The site on this MerR family regulatory protein posed a mixed chemical problem: its mostly helical surface set a few hydrophobic side chains among many arginines and glutamates. A nanobody had to cover the greasy spots while accommodating charges of both signs. The structures and binding effects described here all came from computational prediction, and none was measured at the bench.

Target sequence: MGQPDDMLDDENYPAYTMGRAAEIVGCSQDFLRRLGEAKLIDPHRSAGGHRRYSRYQLRLAARAHRMCEQGTDMAAACRIIILEDQLEEALRHNQSDPTH

Starting nanobody, numbered sequentially rather than by an antibody scheme: QVQLVESGGGLAKPGGSLRLSCVATGTVDGILLQGWYRQAPGKDRELVAEITGRGKTKYADSVKGRFTISRDDAKNAVYLQMSDLKSEDTAVYYCNIDLVRTRYSPGEQYDYWGQGTRVTVSS

The predicted pose of the binder on its target:
Amino acid sequence: MGQPDDMLDDENYPAYTMGRAAEIVGCSQDFLRRLGEAKLIDPHRSAGGHRRYSRYQLRLAARAHRMCEQGTDMAAACRIIILEDQLEEALRHNQSDPTH
Amino acid sequence: QVQLVESGGGLAKPGGSLRLSCVATGTVDGILLQGWYRQAPGKDRELVAEITGRGKTKYADSVKGRFTISRDDAKNAVYLQMSDLKSEDTAVYYCNIDLVRTRYSPGEQYDYWGQGTRVTVSS
Repeated sequence: MGQPDDMLDDENYPAYTMGRAAEIVGCSQDFLRRLGEAKLIDPHRSAGGHRRYSRYQLRLAARAHRMCEQGTDMAAACRIIILEDQLEEALRHNQSDPTH
Repeated sequence: QVQLVESGGGLAKPGGSLRLSCVATGTVDGILLQGWYRQAPGKDRELVAEITGRGKTKYADSVKGRFTISRDDAKNAVYLQMSDLKSEDTAVYYCNIDLVRTRYSPGEQYDYWGQGTRVTVSS
């Protein structure tokens, strides 16, 4: 009954080119490439080999970019974000577990 | 935590104008993207206009030159000025905001949608 076919409701749908993603995040395209090298973001590749980013990935990039603007080393920013996401996932599992 | 309230829809004649408003209540900081989308009967929801947190705008080709998106940060409001309306602009219009949250925000939602406001353009 929901809208599973509505790509706007799927934050993981790879709707954004690298150029548009950089514009939305307010960062350089090189910054986005470096996030891929640091394994924070693994964007989908179109049939032509061009990177496509999802809204979820734009939010990750924006979090990292803000931390780096505030002086955090990129490797540290990426690790912190990965750990924060793992913690959130663990907390969601605990909410479904009556032992606590 | 954020609620979006749209207003300004209604009936218009071809060539007419309407101004849609979307006011956000709650804590709004760290805007990634805001925009207006529309869904016509029997069609998928489509982008109409969007504005980035830094103020860059983008429009669907079908509305360029006729519609203008703007933001009033003091009121937490986004507007869509629609001019030279056409029957093909008939749709339910939804506003959207996508936020950049701080590092850890358990249970916090990042993507918010309004309830929609109907625009009908008919002779």

At the start, the binder's L32, L33 and T52 gathered around target I24. In CDR2, E50 paired with target R20 and R54 with target E69. CDR3 ran along the target's arginine-rich helix, where D98 formed salt bridges to R55 and R59, and the binder's framework covered target L8. Each trial mutated the incumbent, meaning the best design up to that point.

Trial 1, K58Y/Y104S, appeared inconsequential for predicted binding. In CDR2, tyrosine kept the lysine's contact with target R20 without its like charge. In CDR3, serine gave up the tyrosine's packing against target E84, L87, E88 and L91. Binder E50 gained a hydrogen bond to target Y16, while D111 lost its salt bridge to target R55. Gains and losses may have cancelled, and the starting design stayed.

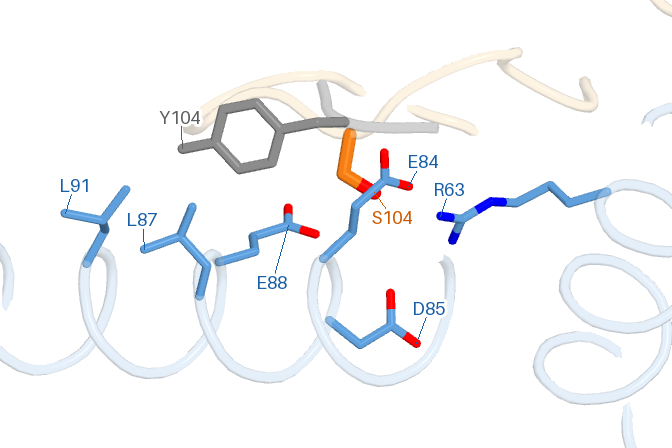
Y104S near target E84, L87, E88 and L91, with the old side chain gray, the new one orange and target residues blue. Here and below, any dashes link polar atoms that lie close in one sampled model; the discussion ignores those that don't recur across predictions.

The R103D variant of trial 2 was predicted to keep its affinity, and was not adopted. Neither residue at this CDR3 position touched the target consistently, which probably explains why even a charge reversal was tolerated.

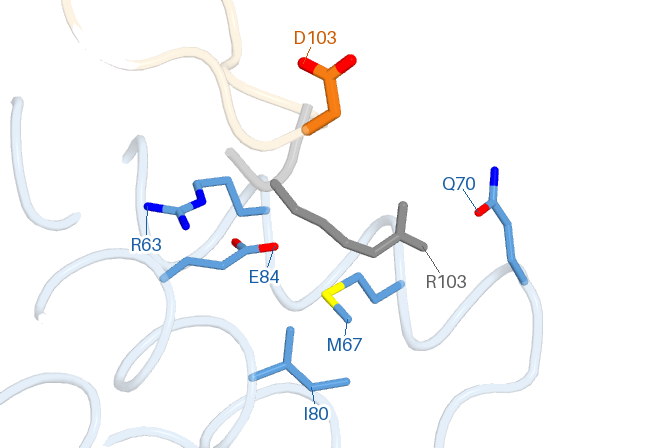
R103D with target R63, M67, Q70 and E84.

After T52Y in trial 3, the binder was expected to bind more loosely. The small CDR2 threonine had rested on target I24, and tyrosine also reached R20 and E23. However, binder R54 lost both its contact with target G26 and its salt bridge to E69, suggesting that the ring displaced the neighboring part of the loop.

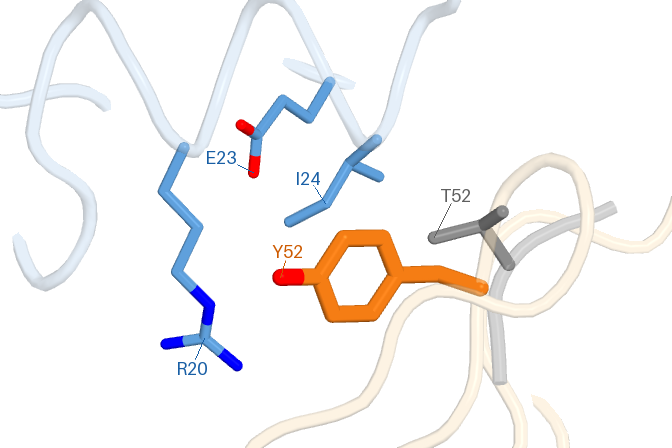
T52Y beside target R20, E23 and I24.

Trial 4 was Y110N, and predicted affinity improved over the incumbent. Both side chains lay against target R59. Elsewhere in CDR3, V100 picked up R59 and P106 met target E88, while Y104 left target L91 and D111 lost its bridge to R55. The smaller residue may have let the loop settle differently, though the contacts gave no clear cause. Y110N was carried forward.

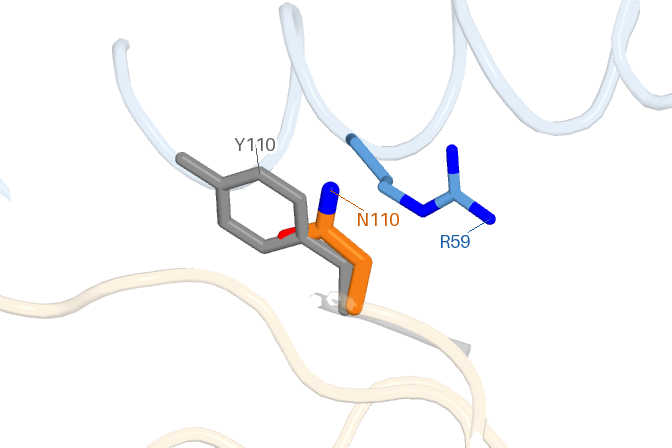
Y110N against target R59.

Engineered into that new incumbent, G107E preserved modelled binding in trial 5. The glycine's backbone hydrogen bond to target E88 disappeared, as did binder P106's contact there, and the glutamate found no lasting partner. These CDR3 contacts seemed to be worth little. The incumbent stood.

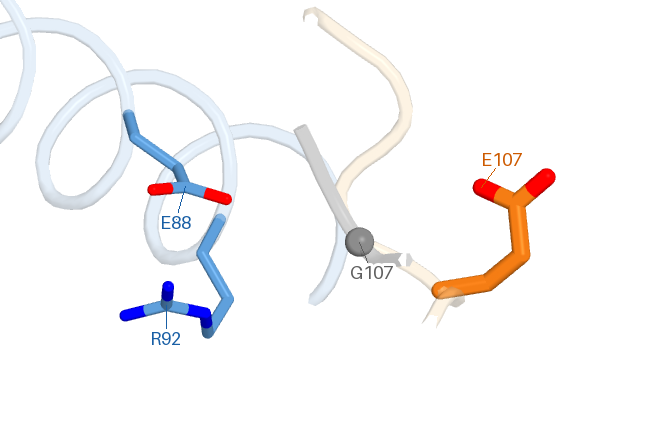
G107E near target E88 and R92.

In the L32V variant of trial 6, predicted recognition of the target was much poorer. This CDR1 leucine had sat against target I24, but with valine the complex could not be placed reliably. Valine is shorter and branches closer to the backbone, so it plausibly could not fill the same hydrophobic space.

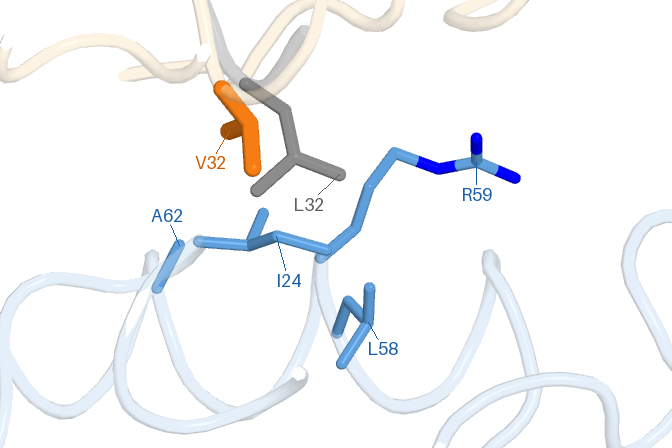
L32V among target I24, L58, R59 and A62.

Trial 7, T102F/Y104R, appeared beneficial to computed binding. The threonine had only grazed target R66, whereas phenylalanine lay against both R63 and R66, whose long chains and flat guanidinium groups suit an aromatic ring. Arginine at 104 lost the tyrosine's contact with target L87 but formed a salt bridge to E88 and a hydrogen bond to the E84 backbone. Either CDR3 mutation could have supplied the gain, and both joined the incumbent.

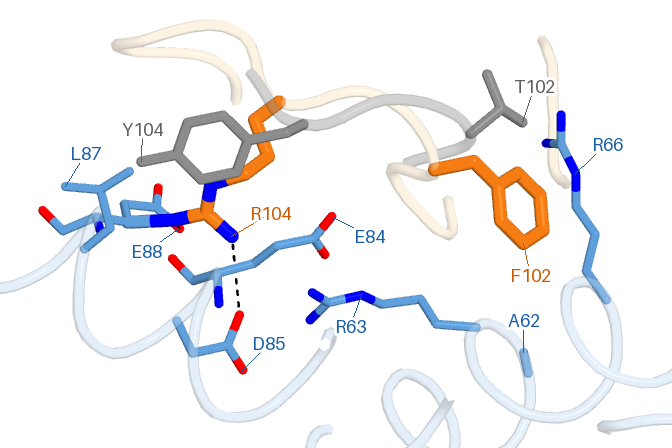
T102F/Y104R with target R63, R66, E84 and E88.

In trial 8, the L33Y/E50K/L99K variant lost a great deal of predicted affinity, and no dependable binding arrangement emerged. Binder L33 had touched target I24, E50 had paired with target R20, and L99 had skimmed target R59. The mutations thus enlarged a hydrophobic contact residue and put lysines near arginines. Crowding and repulsion were both plausible, but could not be separated.

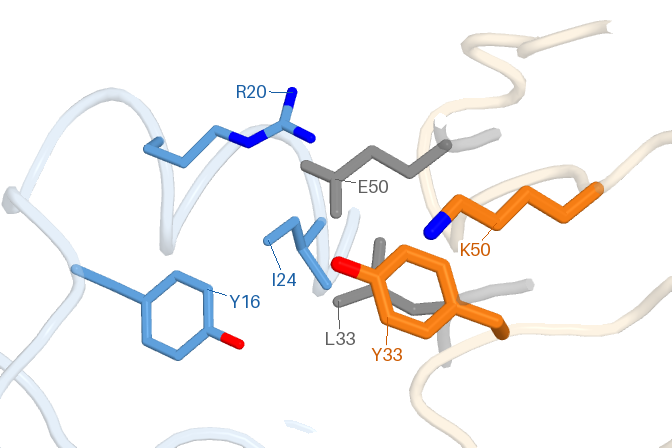
L33Y/E50K near target Y16, R20 and I24.

After F102G/N110T in trial 9, the binder likely bound far more loosely, and its modelled position shifted. T110 kept the contact with target R59 and added a hydrogen bond to it, but glycine surrendered the ring's packing on target R63 and R66. Losing that surface while making CDR3 more flexible was the likelier cause, although neither mutation was tried alone.

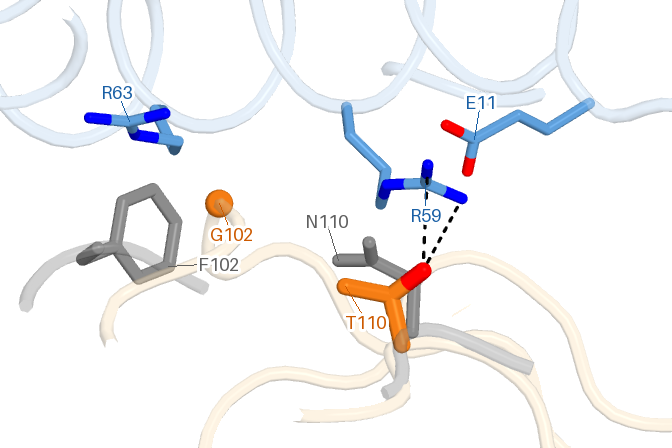
F102G/N110T near target E11, R59 and R63, with the old binder laid onto the new pose.

For K56H/L99Y/F102Y in trial 10, predicted affinity diminished versus the incumbent. Histidine in CDR2 still touched target E23 but lacked the lysine's salt bridge. Binder position 99 remained marginal to target R59, and Y102 covered R63 and R66 as phenylalanine had. The lost charge pair was the visible difference, though the tyrosines may also have carried a cost.

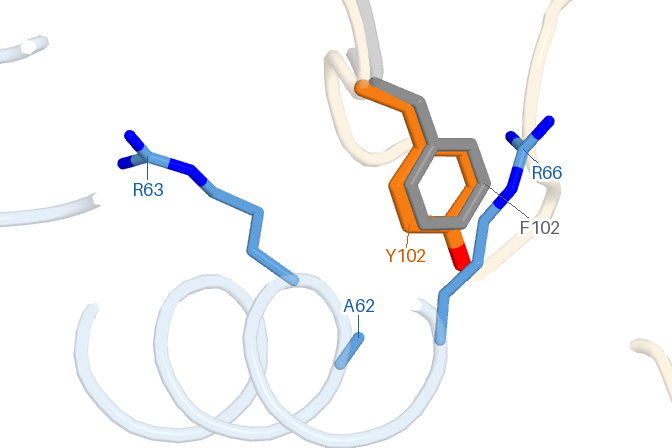
F102Y against target A62, R63 and R66.

Introduced in trial 11, L99W/R104K greatly loosened modelled binding. Tryptophan lost even the leucine's faint contact with target R59, and binder V100 came away from target A62. Lysine retained the charge at 104 but hardly reached target E88, losing the salt bridge and the hydrogen bond to E84. Arginine's longer reach may have mattered, or the bulky tryptophan may have distorted CDR3.

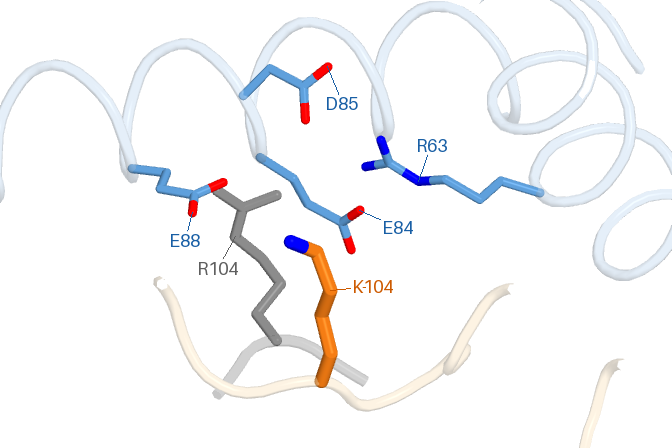
R104K near target R63, E84, D85 and E88.

In the K58A/S105Q/D111A variant of trial 12, predicted recognition was better. Alanine at 58 removed a positive charge beside target R20, and Q105 brushed target E88 where serine had made no regular contact. A111 gave up a salt bridge to target R55 that had come and gone in earlier models. Relief of repulsion was an attractive explanation, but trial 1 had also removed K58, alongside another mutation, without a net gain. All three mutations were kept.

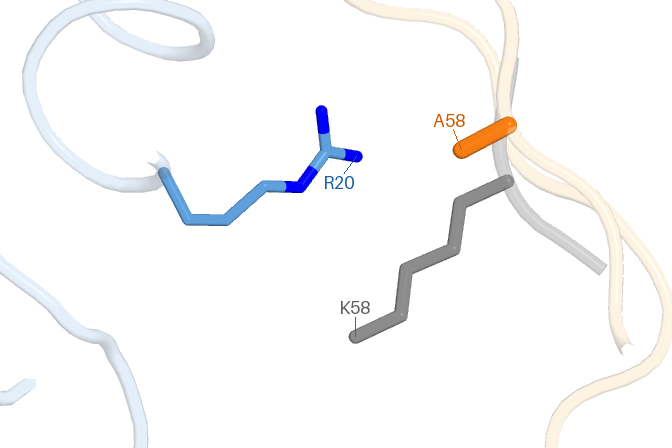
K58A beside target R20.

Trial 13, T52F, appeared strongly detrimental to predicted binding. Like tyrosine earlier, phenylalanine spread from target I24 onto R20 and E23, and binder R54 again lost target G26 and E69. New contacts from binder L32 to target R59 and binder R45 to target D9 did not compensate. The repeat pointed to ring bulk, rather than the tyrosine hydroxyl, as the problem.

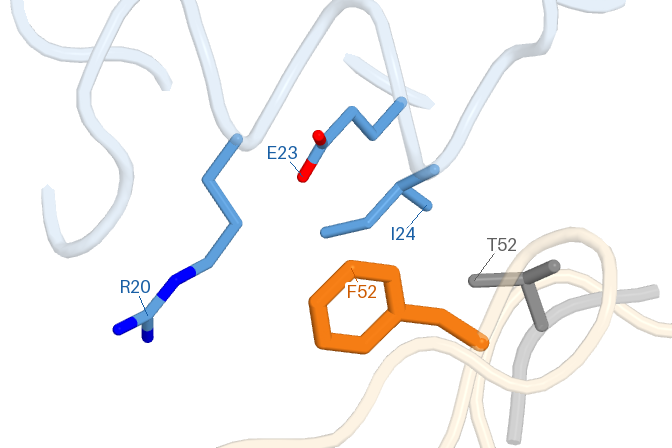
T52F beside target R20, E23 and I24.

Trial 14's L33H variant was computed to lose much of its affinity. Leucine had nestled against target I24, which the more polar histidine scarcely reached, and binder D98 lost its bridge to target R59. This CDR1 position seemed to need a well-fitting nonpolar side chain.

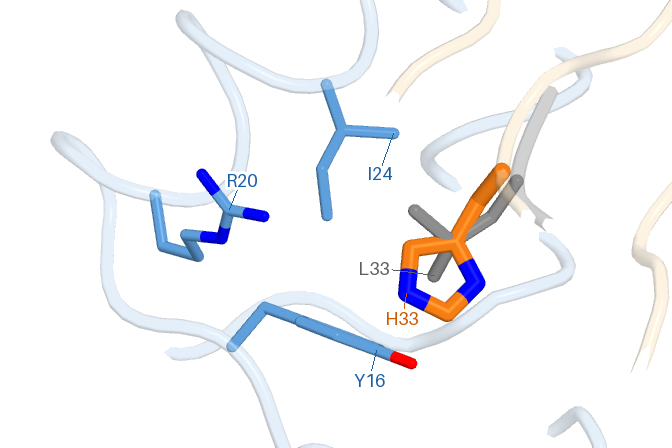
L33H near target Y16, R20 and I24.

After R54Y/R104I/P106Y in trial 15, the binder was expected to bind much more loosely. Y54 contacted target V25 and G26 and hydrogen-bonded to the V25 backbone, I104 lay along target E84, L87 and E88, and Y106 reached target L91 and Q95. However, the arginines' salt bridges to E69 and E88 were gone. Extra packing apparently could not replace charge pairing on these acidic patches.

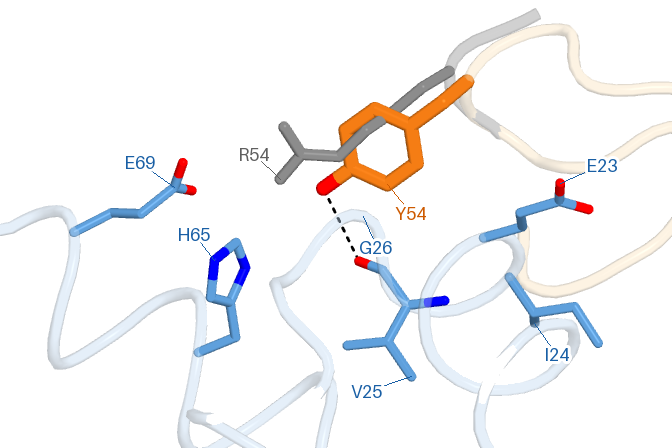
R54Y with target V25, G26 and E69.

With T52S/F102T/R104Y in trial 16, predicted affinity fell far below the incumbent's, and the binder moved on the target. Serine still touched target I24. The other mutations reversed trial 7: T102 kept target R66 but lost R63, and Y104 traded the E88 salt bridge for packing on target E88 and L91 and a hydrogen bond to Q95. This supported the value of the F102 and R104 pair, although serine may have contributed to the drop.

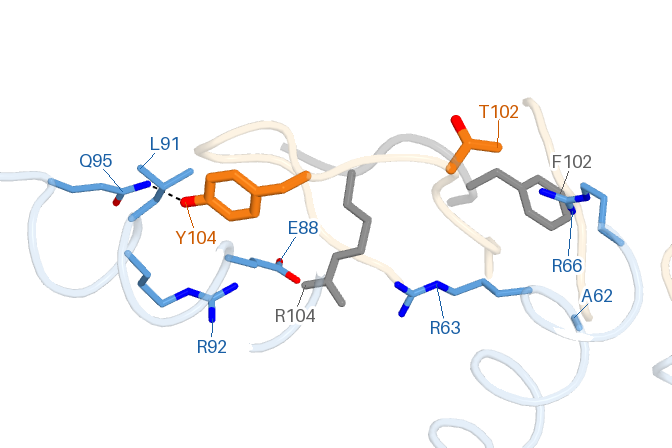
F102T/R104Y with target R63, R66, E88, L91 and Q95.

Built into the incumbent in trial 17, G107R/N110P sharply weakened modelled binding. Position 107 had no stable partner before or after, and proline still touched target R59, but binder V100 lost target R63. The contacts explained little. Removing a glycine and adding a proline may have restricted the shapes available to CDR3.

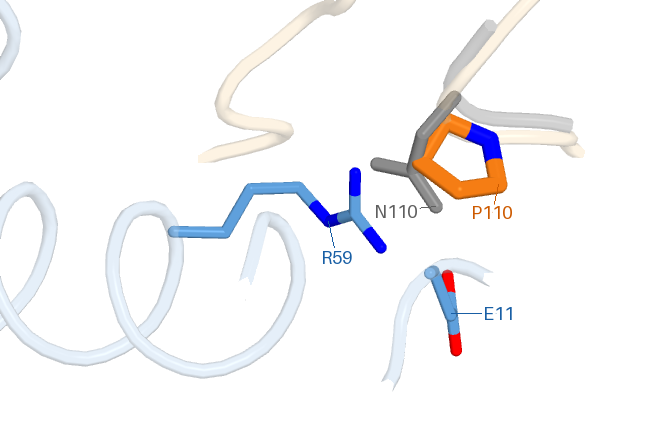
N110P near target E11 and R59.

In the D98E/F102L variant of trial 18, predicted recognition was far poorer. Glutamate maintained the bridges to target R55 and R59, whereas leucine held target R63 but lost R66. That again suggested a role for the ring at 102, though the longer acid could also have strained the loop.

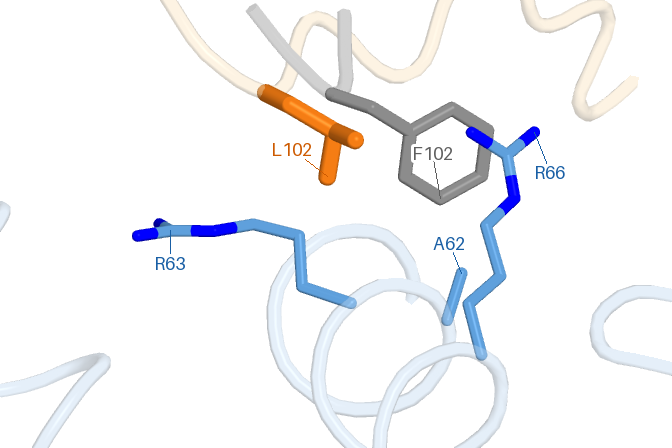
F102L near target A62, R63 and R66.

Trial 19, D98N, appeared to leave predicted binding essentially unchanged. The salt bridges to target R55 and R59 gave way to a hydrogen bond with R55. Meanwhile, binder R101 paired with target E88 and binder N110 hydrogen-bonded to target E11. Either these offset the loss or the charge at 98 mattered less than it looked. The incumbent was retained.

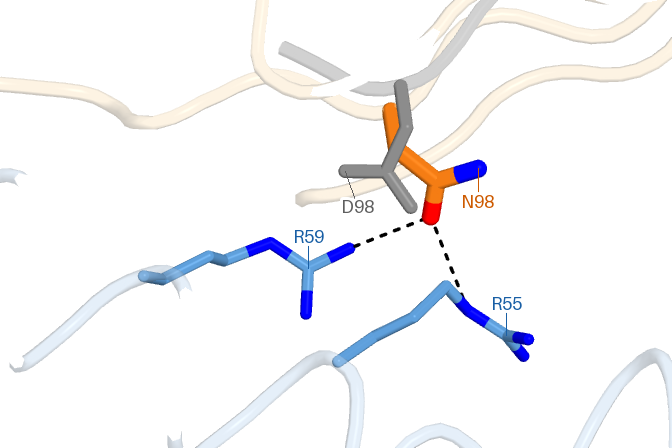
D98N beside target R55 and R59.

The best design overall was therefore that of trial 12, carrying K58A/T102F/Y104R/S105Q/Y110N/D111A. It was predicted to bind far better than the starting nanobody, with a confidently modelled interface.

Final sequence: QVQLVESGGGLAKPGGSLRLSCVATGTVDGILLQGWYRQAPGKDRELVAEITGRGKTAYADSVKGRFTISRDDAKNAVYLQMSDLKSEDTAVYYCNIDLVRFRRQPGEQNAYWGQGTRVTVSS

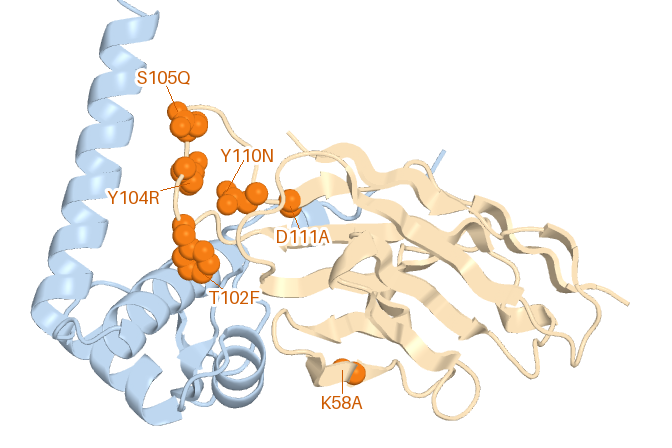
The final complex, with the target pale blue, the binder pale orange and side chains that differ from the start as orange spheres.

The predictions favored a closely fitted patch around target I24, with leucines at binder positions 32 and 33 and a small residue such as threonine at 52. These positions had the clearest evidence, since single mutations to valine at 32, histidine at 33 or an aromatic at 52 all lowered predicted affinity.

Around that patch, the favored designs matched the target's charges: binder E50 with R20, K56 with E23, R54 with E69 and R104 with E88. They laid phenylalanine at 102 across target R63 and R66, with V100 on target A62 and R63. These preferences came from combined mutations or unchanged contacts, so they were less certain. Facing target R55 and R59, aspartate or asparagine served at 98, and asparagine outperformed tyrosine at 110.

The predictions argued against crowding the I24 patch and, more tentatively, against placing lysines near target arginines, shrinking residue 102, stiffening CDR3 or trading the salt bridges at 54 and 104 for extra packing.